# Designing a minibinder for the archaeal UPF0310 protein ENG66_05495

Target, UPF0310 protein ENG66_05495: MDYWLCVTNQDNWRVVVSRGIWGVSERFRRSIELVKPGDKLVFYLVQEKHEGELVPSRVVGVMSVVSEPFVDKRKIFKPAGSAGEEIFPYRVRVKKELIPKGWVEFKPLVDKLKFIKNKQYWTGALRRAMVKIPKEDYELLVQELKKVS

Starting minibinder: MNLTKEQQKELALAAWDAKMQGDLEPLKAVIDKHAGIVSGYTLEEYYEFMERYFKENPEEEPF

In silico complex, binder last:
Amino acid sequence: MDYWLCVTNQDNWRVVVSRGIWGVSERFRRSIELVKPGDKLVFYLVQEKHEGELVPSRVVGVMSVVSEPFVDKRKIFKPAGSAGEEIFPYRVRVKKELIPKGWVEFKPLVDKLKFIKNKQYWTGALRRAMVKIPKEDYELLVQELKKVS
Amino acid sequence: MNLTKEQQKELALAAWDAKMQGDLEPLKAVIDKHAGIVSGYTLEEYYEFMERYFKENPEEEPF
């Protein structure tokens, strides 16, 4: 059983929850091809501005993987980047495991997370759609998510 | 701005961190490293550069 941190935005997190599908671009195909049924995906949302208010980067929930990786070109995700054309065709099916009512601000956790090796440049670990994390980091993130349930 | 392709990518990723992760330290480091060619711009000007760069190089955007 492996544990992953998945980086997205609020709009596409809503798609993950409503459709039960997580997807990545070609750049991250090799990462998602390592995902197996039973793996856990912790979802991280980038900093966003909502109704004039800045919402910091944050952890929002956990999904369980329930399929092998597959390719699907149906347009279900909103383009997240500057190009406006990405469909995230490399996908897995997921089911809800832990979706609290609140969220956990990410930056205060950086010093406690083992997968972040450079604490001064912690954002470098998050310049990607997926990163494998140790079980200890997964358990810490789950504990924090339960506090905002 | 008169930047090599590598410098453009470095600046764009640092500006992405500032906007999308809320951490200005990577951007400050890039500006300091290349003082004289990337300094003297507003934060919004770095974001506009970043957006143009990733529009032209979509495969390099972090997600």

All structures and outcomes described here were computed, and none has been confirmed by experiment.

## Helix 1 and the edges of the interface

The first mutant, D17F in the binder's helix 1, was predicted to bind far worse than its parent, the starting design. Asp17 had formed a salt bridge with target Arg127 while lying against target Thr123 and hydrogen bonding to it. Phenylalanine can supply neither the charge nor the hydrogen bond, which probably explains why the mutant could not be placed reliably on the target.

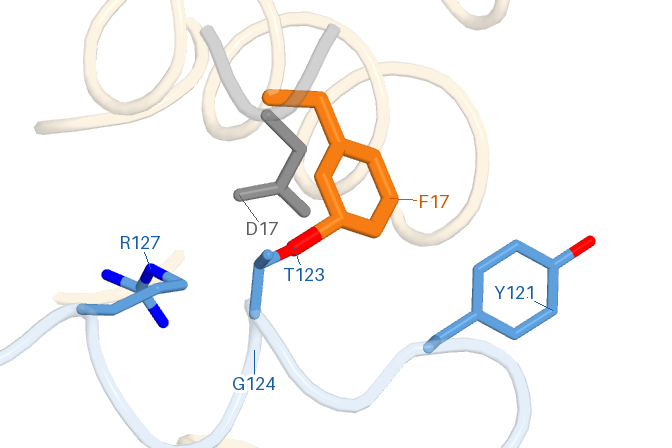
D17F near target Tyr121, Thr123, Gly124 and Arg127, with the old side chain in gray, the new one in orange and target residues in blue. Each close-up shows one of several predicted models, with close polar atoms joined by dashes; the text follows the consensus of the predictions, so the two can differ.

With K55Y, in helix 3, predicted binding was much weaker. The binder's Lys55 had only grazed target Ser82, yet the tyrosine mutant had no dependable bound structure. So light a contact does not explain the size of the loss.

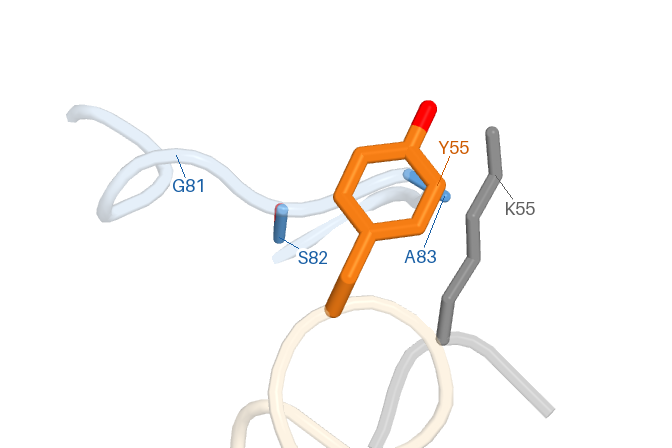
K55Y beside target Gly81, Ser82 and Ala83.

V38L left predicted binding about the same, and the parent was kept. Neither valine nor leucine made lasting contact with the target from this binder loop, so the extra carbon apparently had little to act on.

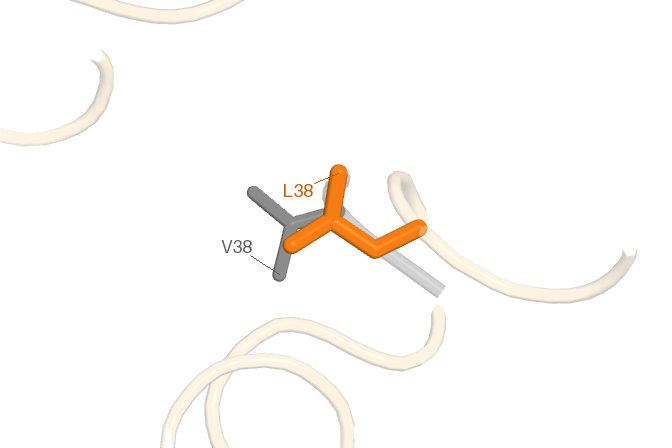
V38L, with no target residue near enough to be drawn.

E59A, in the binder's C-terminal tail, was also computed to be neutral and was not adopted. Glutamate and alanine both merely brushed target Arg27. An acid near an arginine can look useful, but this one had formed no salt bridge, and its charge seemed dispensable.

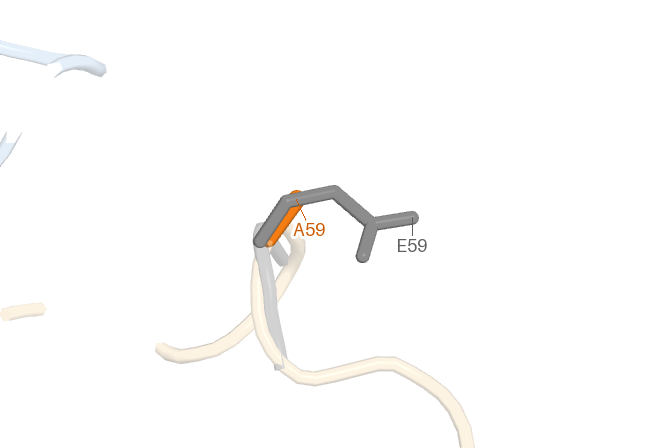
E59A, with no target residue within drawing range.

The predicted effect of L13K, back in helix 1, was strongly negative. The binder's Leu13 had rested against target Arg127, and with lysine the model found no convincing complex. Leucine can lie along an arginine without any electrostatic penalty, whereas lysine probably brought two positive charges too close together.

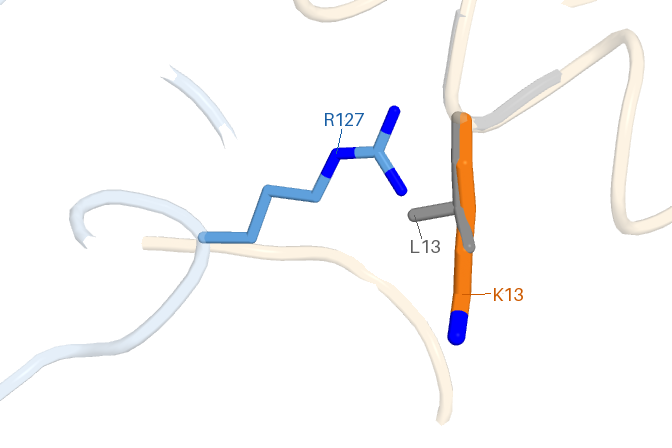
L13K overlaid on the parent's pose, next to target Arg127.

## Helix 3, the C-terminus and the loop after helix 1

F54L, in helix 3, was predicted to bind better and became the new parent. The binder's Phe54 had made marginal contact with target Ser82, and Leu54 had no persistent contact at all. The differences lay elsewhere. In the binder's tail, Pro62 gained a main-chain hydrogen bond with the backbone of target Arg128, and Glu61 shifted its packing from target Gly81 to Ala80. Binder Leu13 also loosened its contact with target Arg127. The smaller side chain may have helped indirectly, by letting the tail settle differently.

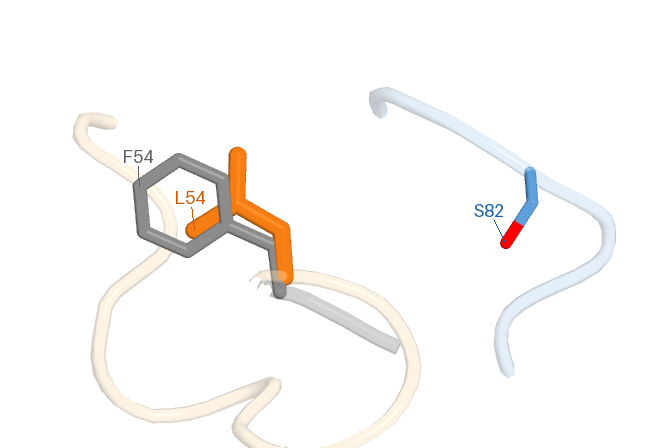
F54L near target Ser82.

F63S, at the binder's C-terminus, was far less likely to bind, by the model. In the parent, the Phe63 ring sat among target Val7, Thr8, Asn9, Val46, Ala80 and Ala129. With serine, no trustworthy binding mode emerged. A small polar side chain would leave this largely nonpolar pocket unfilled, which suggests that the ring served as an anchor.

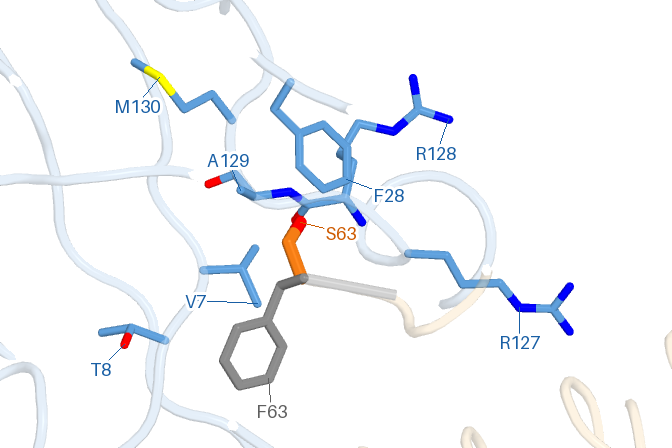
F63S superimposed on the parent's pose, among target Val7, Thr8, Phe28, Arg127, Arg128, Ala129 and Met130.

D23W, in the loop after helix 1, was computed to be favorable and joined F54L in the parent. The binder's Asp23 had hydrogen bonded to target Trp122 and leaned on both Trp122 and Thr123. Tryptophan kept that packing, reached target Lys107 as well, and hydrogen bonded to the backbone of target Gln120 instead. Binder Gln21 lost its hydrogen bond to the backbone of target Leu126. An indole offers a broad nonpolar face together with an NH donor, a combination that plausibly outweighed the lost bonds.

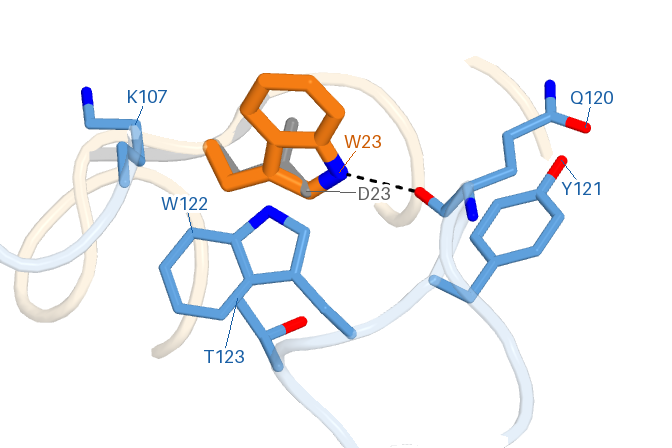
D23W with target Lys107, Gln120, Tyr121, Trp122 and Thr123.

## Around target Arg127

Predicted binding fell sharply with D17Q. The parent's Asp17 still held its salt bridge to target Arg127 and its hydrogen bond to target Thr123, but the position of the glutamine mutant on the target was uncertain. Glutamine can form hydrogen bonds, though it is neutral and longer than aspartate. Taken with D17F, this suggested that polarity alone was insufficient and that the site needed the negative charge, the short reach or both.

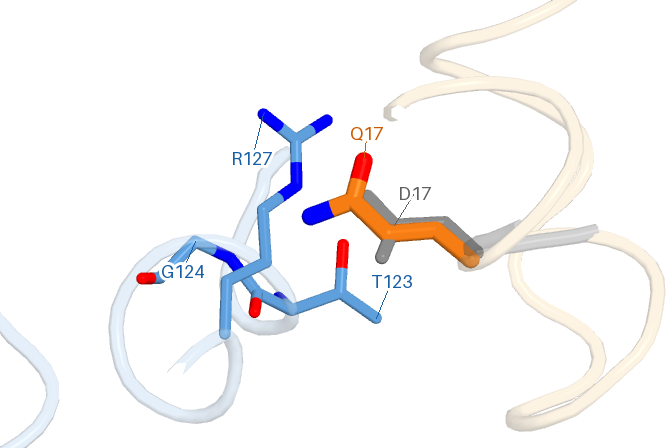
D17Q laid onto the parent's pose, beside target Thr123, Gly124 and Arg127.

L13F was predicted to bind worse and was set aside. The binder's Leu13 by now made only glancing contact with target Arg127, whereas Phe13 pressed against it, and binder Trp16 gained contact with the same arginine. Aromatic rings often pair well with arginine, so these contacts do not account for the loss. Added contact did not guarantee a better prediction, and leucine remained preferable to both phenylalanine and lysine.

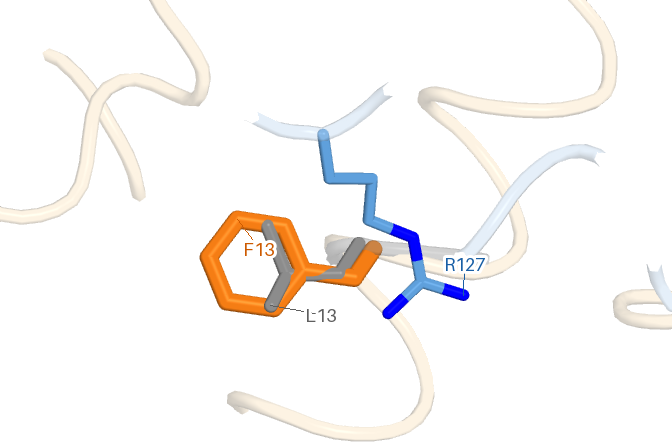
L13F next to target Arg127.

## The loops on either side of the interface

For E61Y, in the tail, predicted binding was stronger, and the change was carried forward with F54L and D23W. In the parent, Glu61 had been held by a hydrogen bond from its backbone to target Arg27. Tyr61 kept this bond and also laid its side chain against target Ala80 and Gly81. Such small residues leave the target's backbone exposed, and a flat ring probably covered that surface better than a flexible, charged glutamate.

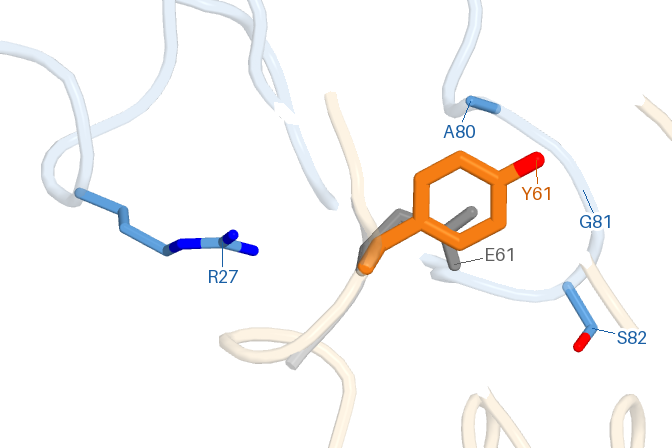
E61Y with target Arg27, Ala80, Gly81 and Ser82.

G22D, just after helix 1, had a negative predicted effect and was not kept. The backbone of the binder's Gly22 had hydrogen bonded to target Lys107. Aspartate preserved that bond and added a salt bridge to the same lysine, while binder Tyr61 lost its contact with target Gly81. Glycine at the end of a helix often adopts backbone angles that are awkward for other residues, so strain may have cost more than an exposed salt bridge returned.

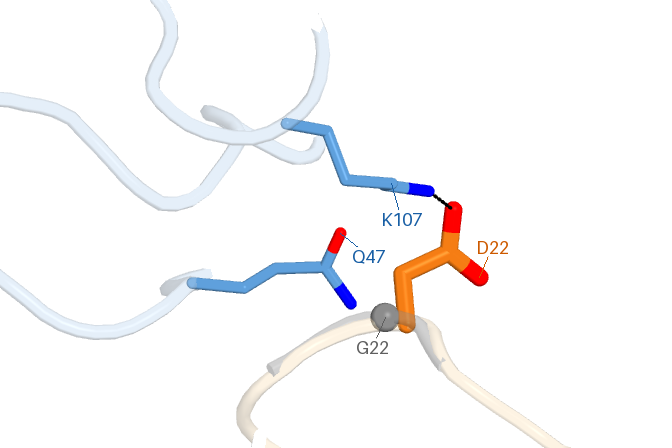
G22D near target Gln47 and Lys107.

## Along helices 1 and 2 and the loop between them

A18S, in helix 1, was computed to be highly unfavorable. The binder's Ala18 had scarcely reached target Gln47, yet the serine mutant could not be docked with any certainty. The contacts offer little explanation. Serine is more polar than alanine and a poorer helix former, so it may have unsettled the helix carrying Asp17 and Gln21.

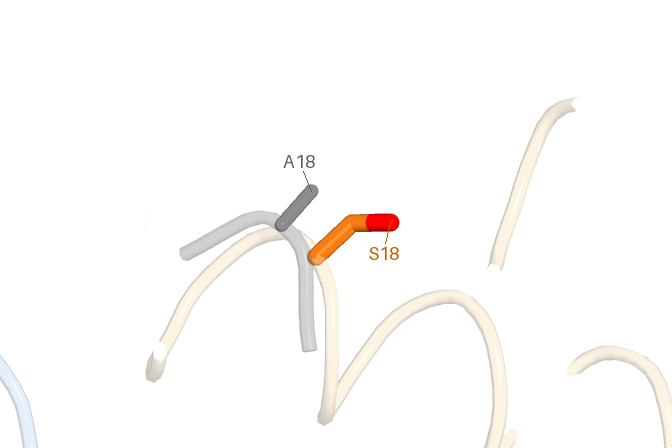
A18S, with no target residue close enough to show.

The A14K mutant, one helical turn earlier, was much less likely to bind, by the model. The binder's Ala14 had sat at the fringe of target Arg127, and lysine left the complex without a well-defined arrangement. As with L13K, a positive charge near that arginine was a plausible cause, although the added bulk could also have mattered.

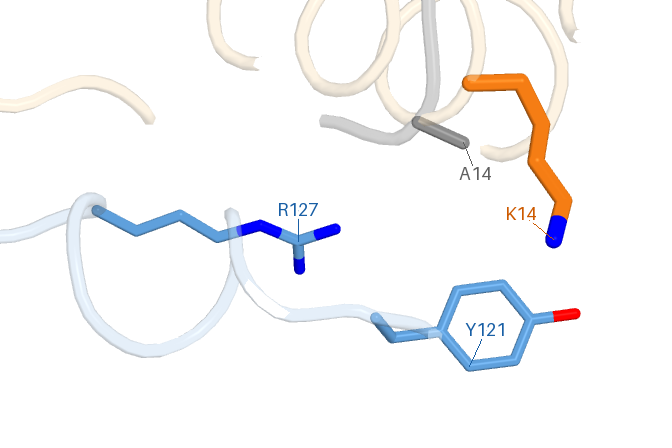
A14K near target Tyr121 and Arg127.

E25S, in helix 2, weakened predicted binding greatly. The binder's Glu25 had lain against target Tyr121, and the serine mutant gave no reliable pose. The methylene groups of glutamate can cover part of an aromatic ring, which serine is probably too short to do. Lost charge or a less stable helix may have contributed too.

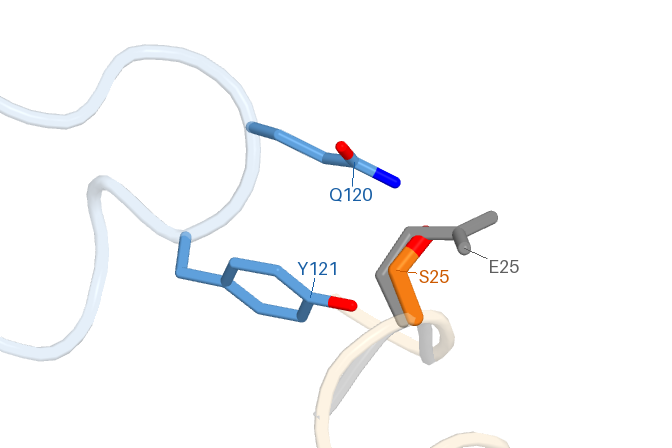
E25S overlaid on the parent's pose, beside target Gln120 and Tyr121.

W23D, which restored the original loop residue, was predicted to bind worse, so tryptophan stayed. Asp23 regained the hydrogen bond to target Trp122 and remained against Trp122 and Thr123, but the bond to the backbone of target Gln120 disappeared. Binder Gly22 also lost its hydrogen bond to target Lys107, and binder Glu25 its contact with target Tyr121. The reversal agreed with D23W and suggested that tryptophan helped to seat its neighbors as well.

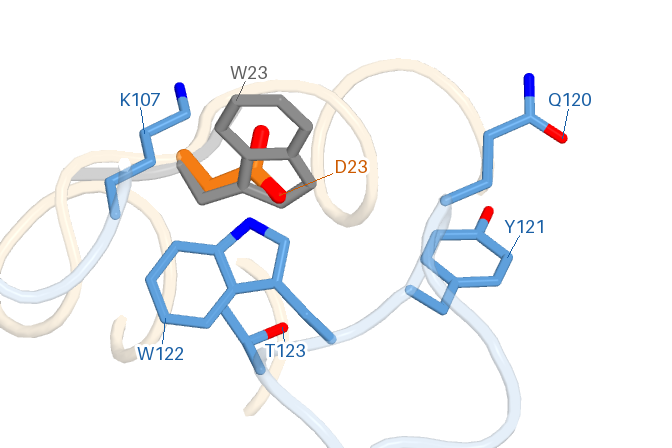
W23D with target Lys107, Gln120, Tyr121, Trp122 and Thr123.

Q21R, at the end of helix 1, had a large negative effect on predicted binding. The binder's Gln21 had fitted against target Tyr44 and Thr123, hydrogen bonding to the tyrosine. With arginine, the model settled on no credible complex. The longer side chain probably overfilled the site, and it would have brought another positive charge near target Arg127.

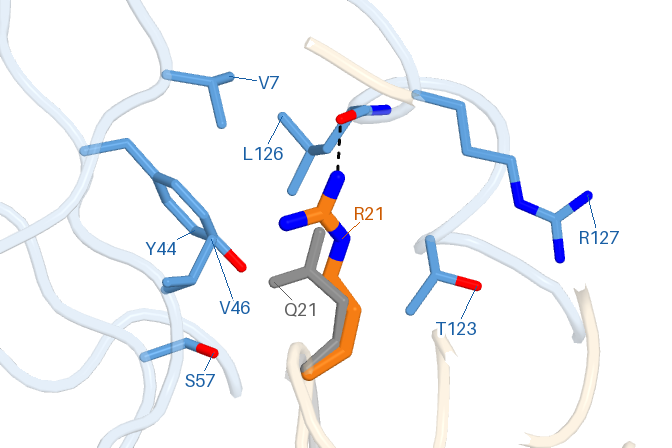
Q21R among target Val7, Tyr44, Val46, Ser57, Thr123, Leu126 and Arg127.

## The interface as a whole

The best design overall was D23W/F54L/E61Y, which was predicted to bind far better than the starting design.

Final minibinder: MNLTKEQQKELALAAWDAKMQGWLEPLKAVIDKHAGIVSGYTLEEYYEFMERYLKENPEEYPF

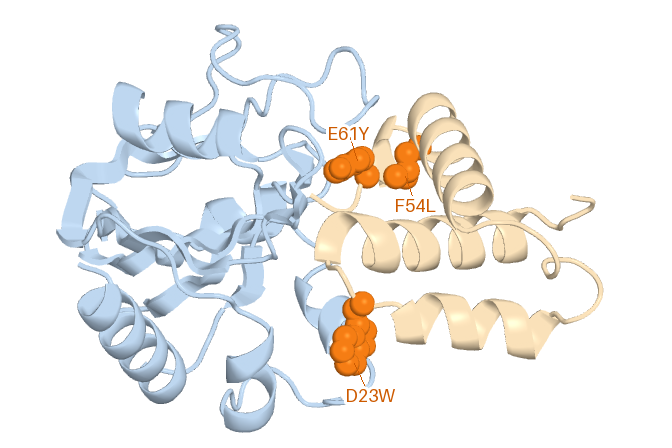
The final complex, with the target in pale blue, the binder in pale orange and the side chains that differ from the start as orange spheres.

On the binder's helix 1, the predictions favored aspartate at position 17, facing target Thr123 and Arg127, and the neutral amide of Gln21 against target Tyr44. Leucine at 13 and alanines at 14 and 18 outperformed the replacements tried. Binder Trp16 and Met20 covered target Val46, and the backbones of Lys19 and Met20 bonded to target Gln47, though these positions were never varied.

Beyond that helix, the model preferred glycine at binder position 22, tryptophan at 23 against target Trp122 and Thr123, and glutamate at 25 against target Tyr121. At the other end of the binder it favored leucine over phenylalanine at 54, tyrosine at 61 over target Ala80 and Gly81, and a large nonpolar ring at 63 in the pocket by target Val7, Val46 and Ala129. Backbone hydrogen bonds tied this tail to target Arg27 and Arg128.

The predictions argued against placing positive charge near target Arg127, neutralizing binder Asp17, or shrinking binder Glu25 or Phe63 to serine. They also discouraged replacing Gly22 for the sake of a salt bridge, and showed that lightly contacting binder residues such as Ala18 and Lys55 could not be assumed free to change.